A nanobody against a STAS domain protein from Spiribacter salinus

The surface we are looking at is built mostly from helices, with hydrophobic side chains lying among small and charged ones. It belongs to a putative NTP binding protein from Spiribacter salinus that contains a STAS domain, and the binder that covers it is a nanobody of 114 residues. Every structure and outcome here is a computed prediction, and none comes from an assay.

The target sequence: MTANDPAPVLSGEAPGELALAGSLRFADVTGLLETLPVGAGAYQVDLSGLGAVDSAGVALILEWRLRLEAAGGTLTITNPPQRLVRLAGIGGVAKLLGLKTNEWGTADA

The starting nanobody: DVQLQESGGGLVQAGGSLRLSCAASGSVSNFLMMGWWRQAPGKEREFVARIIGFGSPFLADSVKGRFTISIDSAENTLALQMNRLKPEDTAVYYCFALGSDFYWGQGTQVTVSS

This is the structural model for those sequences.
Amino acid sequence: MTANDPAPVLSGEAPGELALAGSLRFADVTGLLETLPVGAGAYQVDLSGLGAVDSAGVALILEWRLRLEAAGGTLTITNPPQRLVRLAGIGGVAKLLGLKTNEWGTADA
Amino acid sequence: DVQLQESGGGLVQAGGSLRLSCAASGSVSNFLMMGWWRQAPGKEREFVARIIGFGSPFLADSVKGRFTISIDSAENTLALQMNRLKPEDTAVYYCFALGSDFYWGQGTQVTVSS
């Protein structure tokens, strides 16, 4: 294990302003999928505290947005790590995640 | 290097069924998410369905109730069962997988004739 990959922490008020910090890799994401807050209303999630991210992190955010939209809510991402935006762009899901991208999928944050 | 290969496409009459399969060269347990996108001629890619790890499927509204997505861990494949097909389902269907990186298949053609 790496000493610099802290466990993911979701904090804040739902609906409203939330923050997701720490590591968001395959092993971290599976537990979070079962506990995501879901409901009507606007959810704004600050990702400035994320460190390590792989495509499992893209999968978590995509799934969260899909669940919220099915429940009548919305998900807005703020301060996404460049790695997350690039992975979402390569996978063709940046628009679904609500990320503003140029021709190759970069968000200016 | 992971490779994804779709199969099961073809020509089918409206109202019919097809089952698509996606074989992965690496273990499907290495992926958090797998799924299907499709692209009809002259249109943008459209999300169809995805499944996450332990069987949390999600399907686009346009295919809910008609399509089913599943993973067969023993066969190391992703499947899309497509029932009550409509001409609007005509597209190239692409398998995708998300693990440490994104992987796409080469696509399989589905043509639904009226």
């Amino acid at each position: 294990m790496t000493a610099n990959d802290p466990a993911p922490v979701l904090s804040g008020e739902a609906p409203g302003e939330l923050a997701l910090a720490g590591s968001l890799r395959f092993a971290d994401v599976t537990g979070l999928l079962e506990t995501l807050p879901v409901g009507a209303g606007a959810y704004q999630v600050d990702l400035s505290g994320l460190g390590a991210v792989d495509s499992a992190g893209v999968a978590l955010i995509l799934e969260w947005r899909l669940r919220l939209e099915a429940a009548g809510g919305t998900l807005t991402i703020t301060n996404p790590p460049q790695r997350l935006v690039r992975l979402a762009g390569i996978g063709g899901v940046a628009k679904l995640l609500g990320l503003k991208t140029n021709e190759w999928g970069t968000a200016d944050a | 290097d992971v490779q994804l290969q779709e199969s099961g496409g073809g020509l089918v009459q409206a109202g019919g069924s097809l089952r698509l399969s996606c074989a992965a060269s690496g273990s499907v347990s290495n992926f958090l998410m797998m799924g299907w996108w499709r692209q009809a001629p002259g249109k943008e890619r459209e999300f169809v369905a995805r499944i996450i790890g332990f069987g949390s499927p999600f399907l686009a509204d346009s295919v809910k109730g008609r399509f089913t997505i599943s993973i067969d861990s023993a066969e190391n494949t992703l499947a899309l069962q497509m029932n009550r097909l409509k001409p609007e389902d005509t597209a190239v269907y692409y398998c995708f997988a998300l693990g440490s990186d994104f992987y796409w298949g080469q696509g399989t053609q589905v043509t639904v004739s009226s």

Residues are numbered sequentially along each chain, with no antibody numbering scheme. Each variant is made from the baseline, the best design up to that point, and compared with it. We begin with a nanobody that the calculation cannot place reliably on the target.

1. We start in the binder's CDR3, with asparagine in place of Gly99, which has no dependable contacts to describe. Computed binding stays about level. The variant's position on the target is still uncertain, and we keep the starting design.

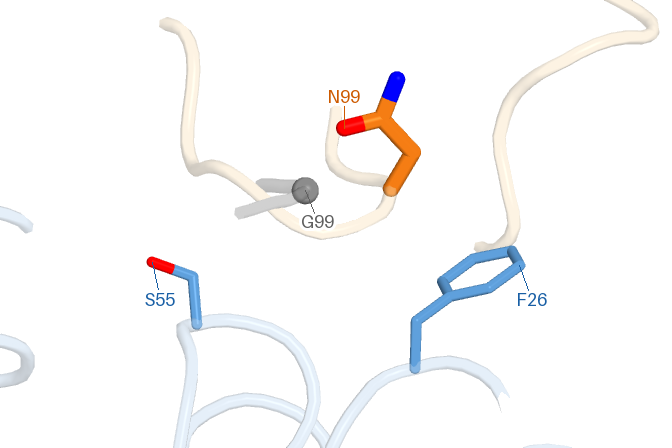
Asparagine in place of Gly99 near the target's Phe26 and Ser55, with the old side chain gray, the new one orange and target residues blue. These views use one predicted model apiece and draw its polar contacts as dashes; the description keeps to bonds found in a majority of the models.

2. Further along CDR3, asparagine goes in place of Phe102, whose partners are likewise unknown. This variant is disfavored by the calculation. It trades an aromatic ring for a small polar amide, but with neither design securely placed, contacts cannot explain the drop.

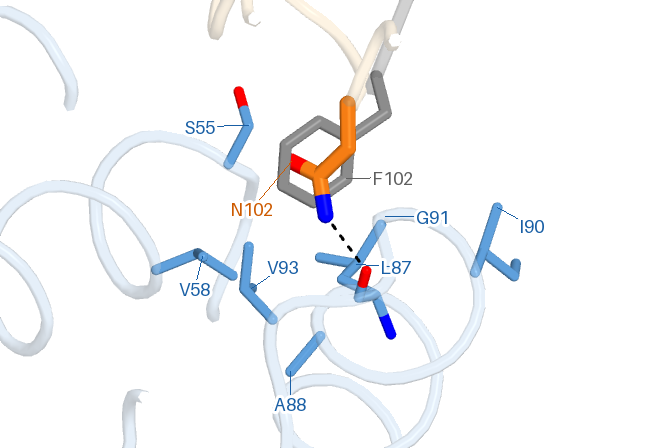
Asparagine in place of Phe102, with the target's Ser55, Val58, Leu87, Ile90, Gly91 and Val93.

3. In CDR1 we have glutamate in place of the binder's Ser29, again without known contacts. The calculation shows no real preference. The added negative charge leaves the placement unresolved, and the baseline stays.

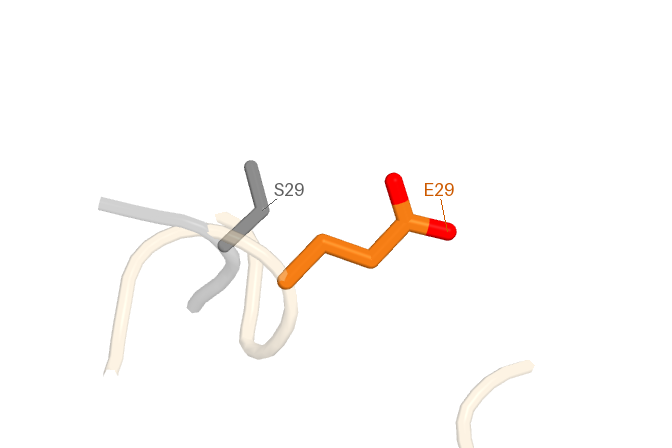
Glutamate in place of Ser29, with no target residue close enough to draw.

4. Two CDR3 mutations come together, aspartate in place of Gly99 and phenylalanine in place of Asp101, neither at a position with established partners. Computed binding hardly moves. Shifting the charge along the loop and adding a ring yields no settled complex.

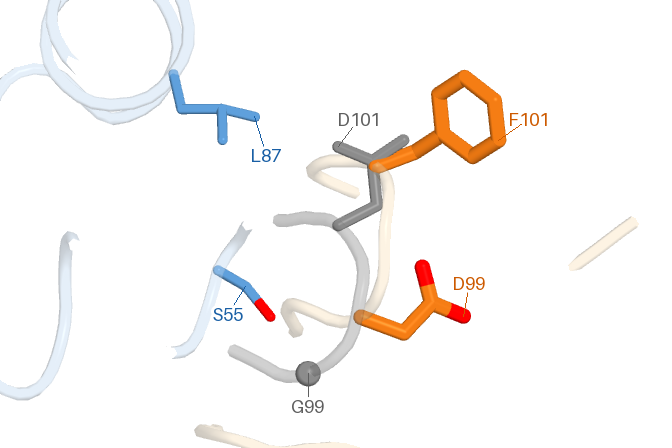
Aspartate in place of Gly99 and phenylalanine in place of Asp101, with the target's Ser55 and Leu87.

5. Over in CDR2, arginine goes in place of Ile52, which has no reliable contacts either. Computed binding goes up, and this becomes the baseline. The nanobody now has a defined position, with Arg52 lying against the target's Leu33 and Glu63 and forming a salt bridge to that glutamate. A long, positively charged side chain can reach an acid while resting on a hydrophobic neighbor, which may help fix the orientation.

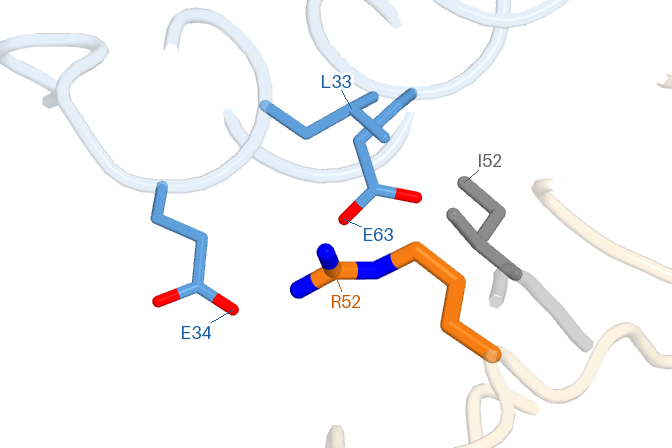
Arginine in place of Ile52, with the target's Leu33, Glu34 and Glu63.

6. Next come tyrosine in place of Phe58 in CDR2 and glutamine in place of Leu98 in CDR3. The phenylalanine rests on the target's Leu66 and Ala70, and the leucine on its Ala59. Computed binding goes down sharply, and the complex is no longer well defined. Both mutations bring polar groups to nonpolar contacts, a plausible cost, though we cannot divide the blame between them.

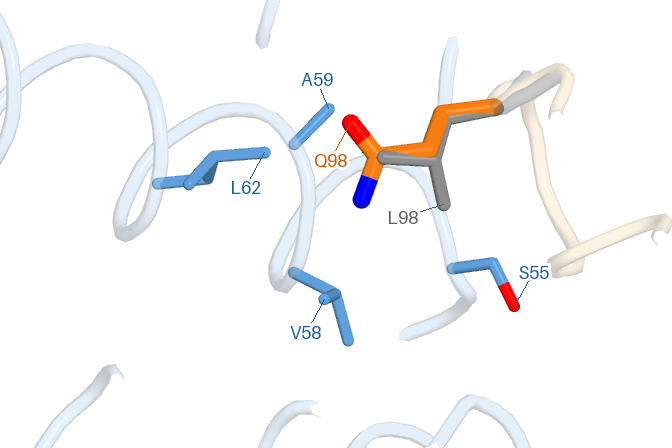
Glutamine in place of Leu98, laid onto the baseline's pose, with the target's Ser55, Val58, Ala59 and Leu62.

7. Now take isoleucine in place of Leu98, with asparagine in place of Gly99. The leucine touches the target's Ala59, and the glycine makes a backbone-to-backbone hydrogen bond with its Ala56. The pair is favored by the calculation and joins Arg52 in the baseline. Ile98 reaches Ser55 as well as Ala59, while Asn99 keeps the backbone bond and adds contact with Phe26. Elsewhere, the binder's Trp37, Ser100 and Trp104 pick up the target's Leu62, Asp54 and Val93, respectively, and its Met33 leaves Ala59. The loop seems to seat more snugly, but neither mutation is tested alone on this baseline, so the credit goes to the pair.

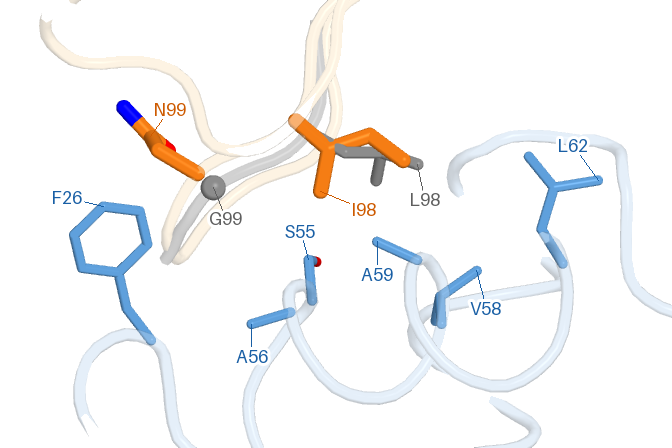
Isoleucine in place of Leu98 and asparagine in place of Gly99, with the target's Phe26, Ser55, Ala56 and Ala59.

8. In CDR1, lysine goes in place of Leu32, which nestles among the target's Phe26, Val29, Thr30, Leu33 and Ala56. The calculation strongly disfavors it and loses any firm placement. That patch is largely hydrophobic, so the likely problem is a charge drawn out of water with nothing to pair with.

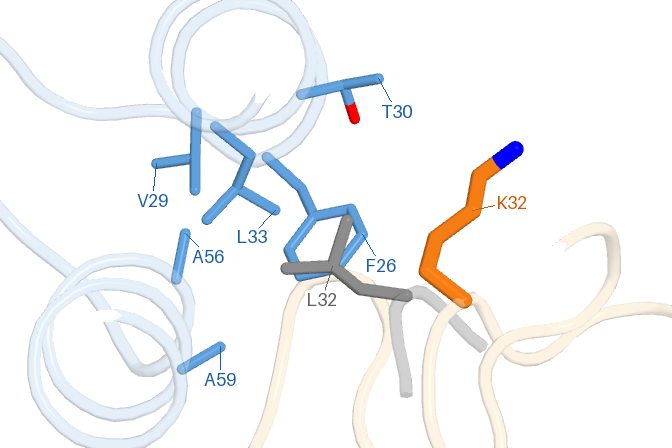
Lysine in place of Leu32, with the target's Phe26, Val29, Thr30, Leu33 and Ala56.

9. Here we have phenylalanine in place of that same Leu32, plus tyrosine in place of Met33, which touches the target's Leu62. Computed binding goes down. Phe32 keeps the leucine's partners and adds Ala59, while Tyr33 leaves Leu62 for Ala59 and Glu63, hydrogen bonding to the glutamate. But the binder's Phe96, Ser100 and Trp104 lose their contacts with Leu62, Asp54 and Val93. Perhaps the two larger side chains gain locally by prying other parts of the interface apart.

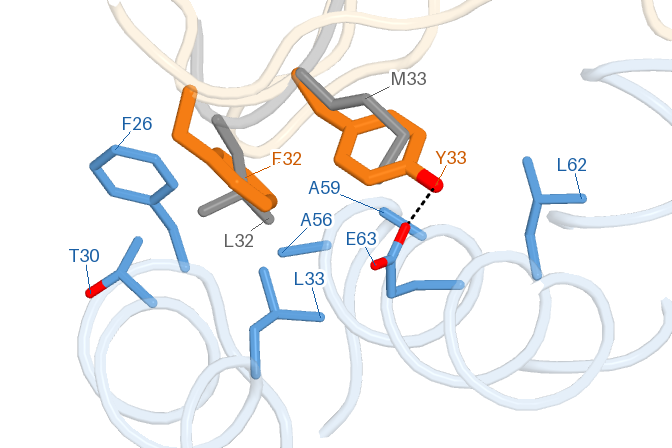
Phenylalanine in place of Leu32 and tyrosine in place of Met33, with the target's Phe26, Ala59, Leu62 and Glu63.

10. Back in CDR2, aspartate goes in place of Phe58, the ring lying on the target's Leu66 and Ala70. This is heavily disfavored by the calculation, and no dependable complex emerges. A short, charged side chain presumably cannot cover that nonpolar stretch of helix. This time the loss belongs to position 58 alone.

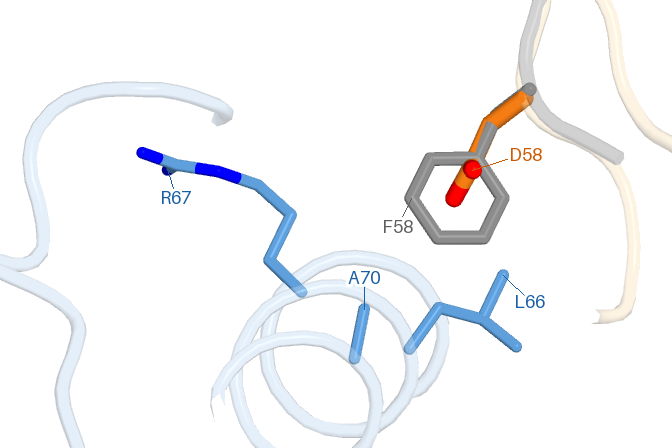
Aspartate in place of Phe58, laid onto the baseline's pose, with the target's Leu66, Arg67 and Ala70.

11. We return to the patch around the target's Phe26 and Val29, with tyrosine in place of Leu32. Computed binding goes down a long way. Tyr32 touches Phe26, Leu33 and Ala59 but lets go of Val29, Thr30 and Ala56. The binder's Glu44 also parts from the target's Lys95, and Arg52 loses a salt bridge that the baseline makes with the target's Glu34. The ring and its hydroxyl probably fit poorly in a space that suits leucine.

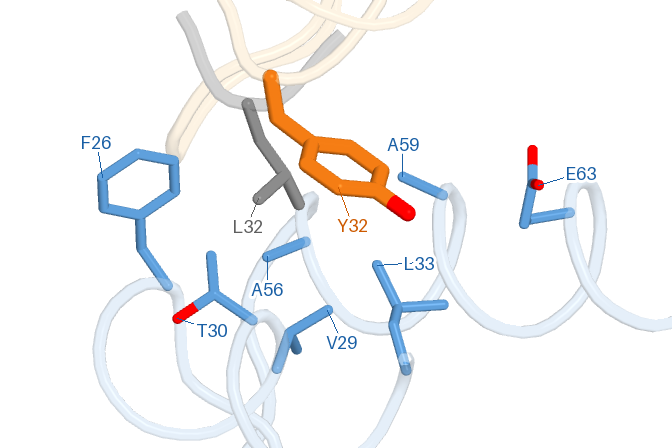
Tyrosine in place of Leu32, with the target's Phe26, Val29, Thr30, Leu33, Ala56 and Ala59.

12. This variant has leucine in place of Phe31 and valine in place of Phe102. Phe31 has no lasting contact with the target, whereas Phe102 sits against its Val58, Gly91 and Val93. The calculation disfavors the pair by a wide margin. Leu31 stays clear of the target, and Val102 retains only Gly91. The binder's Ser100 loses Asp54 and its backbone bond to Ser55, and the bridge from Arg52 to Glu34 goes too. Valine may give up the ring's packing with nothing in return, though an indirect effect from position 31 is possible.

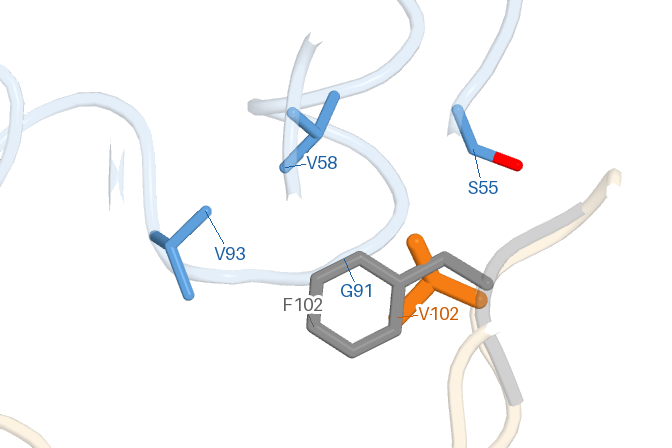
Valine in place of Phe102, with the target's Ser55, Val58, Gly91 and Val93.

13. In CDR1, glutamine goes in place of Asn30, which only grazes the target's Phe26. Computed binding is essentially unchanged, and the baseline stands. The longer amide brushes Phe26 just as lightly, suggesting that this position lies at the fringe of the interface.

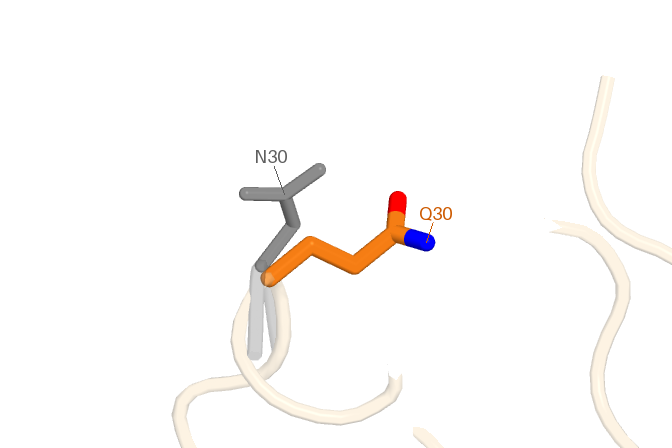
Glutamine in place of Asn30, with no target residue near enough to draw.

14. In CDR3 we have asparagine in place of Ser100 and threonine in place of Phe102. The serine touches the target's Asp54 and bonds backbone to backbone with Ser55, and the phenylalanine covers Val58, Gly91 and Val93. Computed binding goes down steeply, and the nanobody's placement becomes uncertain. Asparagine might crowd the close backbone approach, or threonine might fail to make up for the ring, but this variant cannot separate the two.

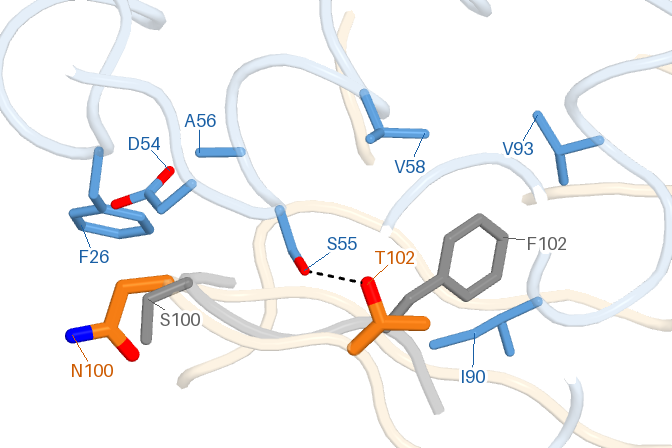
Asparagine in place of Ser100 and threonine in place of Phe102, with the target's Asp54, Ser55, Val58 and Val93.

15. Next is lysine in place of Asn99, which touches the target's Phe26 and shares a backbone hydrogen bond with its Ala56. The mutation is disfavored by the calculation. Lys99 preserves both interactions, yet the binder's Trp37 and Phe96 come away from the target's Leu62. The local contacts do not explain this, although a small shift of the whole nanobody might.

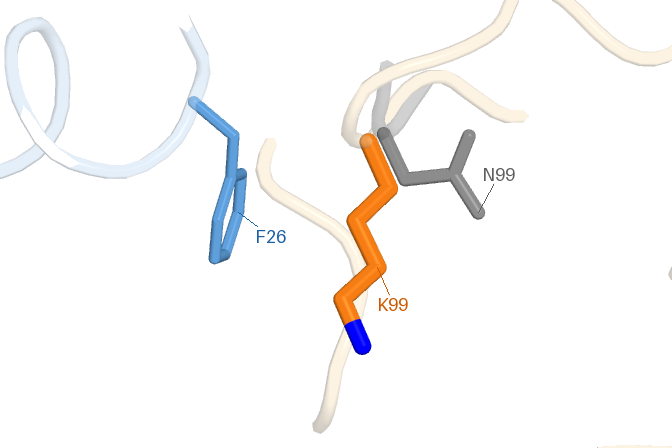
Lysine in place of Asn99, with the target's Phe26.

16. In CDR1, arginine goes in place of Met33, whose partner is the target's Leu62. Computed binding goes down dramatically, and the calculation no longer settles on a complex. Even with the target's Glu63 nearby, a bulky charged group seems ill suited to a spot where a flexible, nonpolar chain meets leucine.

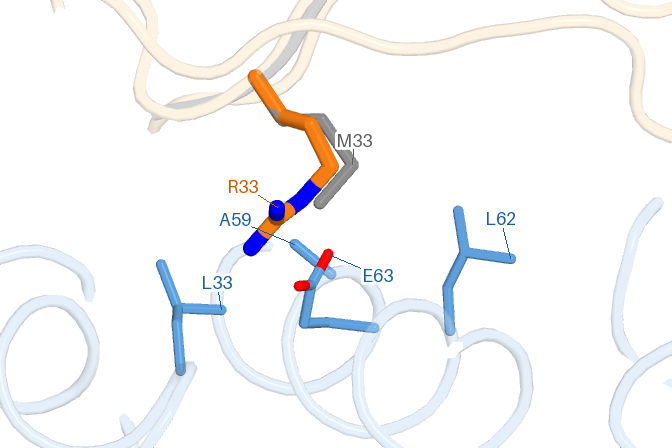
Arginine in place of Met33, laid onto the baseline's pose, with the target's Leu33, Ala59, Leu62 and Glu63.

17. Now aspartate goes in place of Leu32, the residue tucked against the target's Phe26, Val29, Thr30, Leu33 and Ala56. The variant is strongly disfavored by the calculation and cannot be placed with assurance. Aspartate branches much as leucine does, so shape alone appears insufficient. Together with lysine, it suggests that this patch resists charge of either sign.

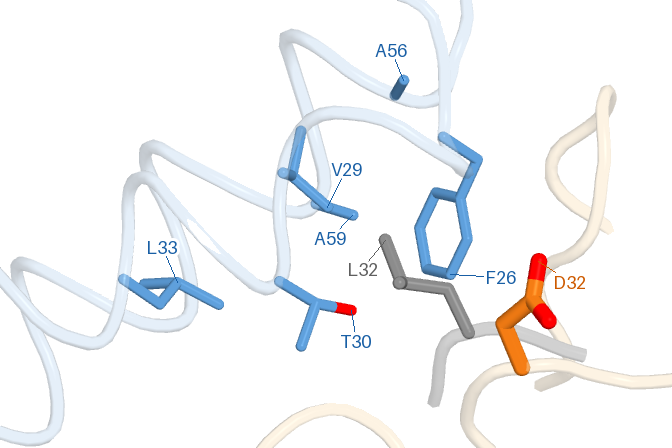
Aspartate in place of Leu32, with the target's Phe26, Val29, Thr30, Leu33 and Ala56.

18. We revisit asparagine in place of Phe102, now on a baseline where the ring rests on the target's Val58, Gly91 and Val93. Computed binding goes up, and the mutation is kept. Asn102 hydrogen bonds to Ser55 through both backbone and side chain, bonds to the backbone of Leu87, and lies against Ser55 and Ile90. The binder's Arg45 gains a hydrogen bond to the backbone of Gly91 as Trp104 loses one. Its Met33 and Phe47 gain Ala59 and Leu62, respectively, while Glu44 loses its packing against Lys95. The amide plausibly repays the lost ring with bonds that valine or threonine could not match. Since this mutation is disfavored in the starting design, its value seems to depend on the rest of the loop being seated.

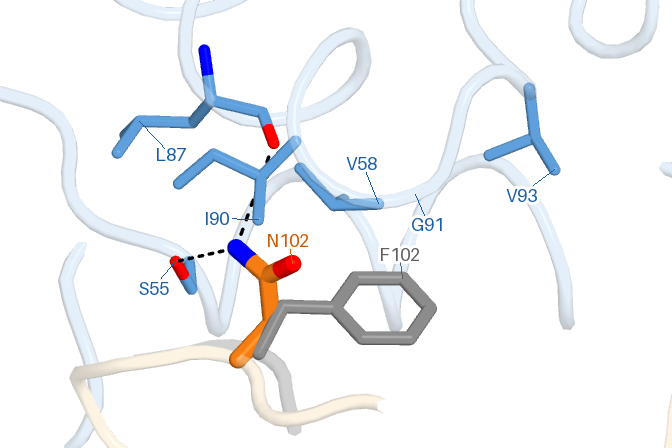
Asparagine in place of Phe102, with the target's Ser55, Val58, Leu87, Ile90, Gly91 and Val93.

That variant is the best overall, carrying Arg52, Ile98, Asn99 and Asn102. Its computed binding is far above that of the starting design, and its interface is predicted with confidence.

The final nanobody: DVQLQESGGGLVQAGGSLRLSCAASGSVSNFLMMGWWRQAPGKEREFVARIRGFGSPFLADSVKGRFTISIDSAENTLALQMNRLKPEDTAVYYCFAINSDNYWGQGTQVTVSS

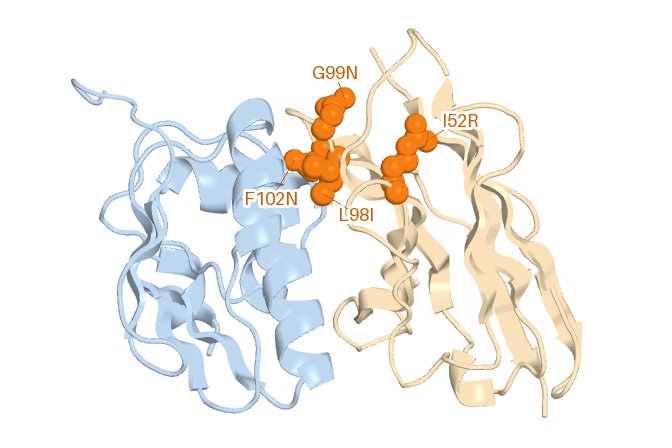
The whole final complex, with the target pale blue, the binder pale orange and the side chains that differ from the start as orange spheres.

So what does this target want? The predictions favor nonpolar cover over its helices: leucine at binder position 32 against the target's Phe26, Val29, Thr30 and Ala56, methionine at 33 against Ala59 and Leu62, and phenylalanine at 58 on Leu66 and Ala70. The binder's Trp37, Phe47 and Phe96 also gather around Leu62, and Trp104 covers Gly91 and Val93, although none of these is varied here.

In CDR3, the predictions favor isoleucine at 98 together with asparagine at 99, backbone hydrogen bonds from Asn99 and Ser100 to the target's Ala56 and Ser55, and, in that setting, asparagine at 102 linking Ser55 and Leu87. They favor charge where it can find a partner. Arginine at 52 brings the first defined complex, though the final model's salt bridges join the binder's Arg50 to the target's Glu63 and its Glu44 to Lys95.

What the predictions argue against is charge at binder positions 32, 33 and 58, tyrosine at 32, lysine at 99, and the combinations tried with a ring at both 32 and 33, glutamine at 98, or valine or threonine at 102.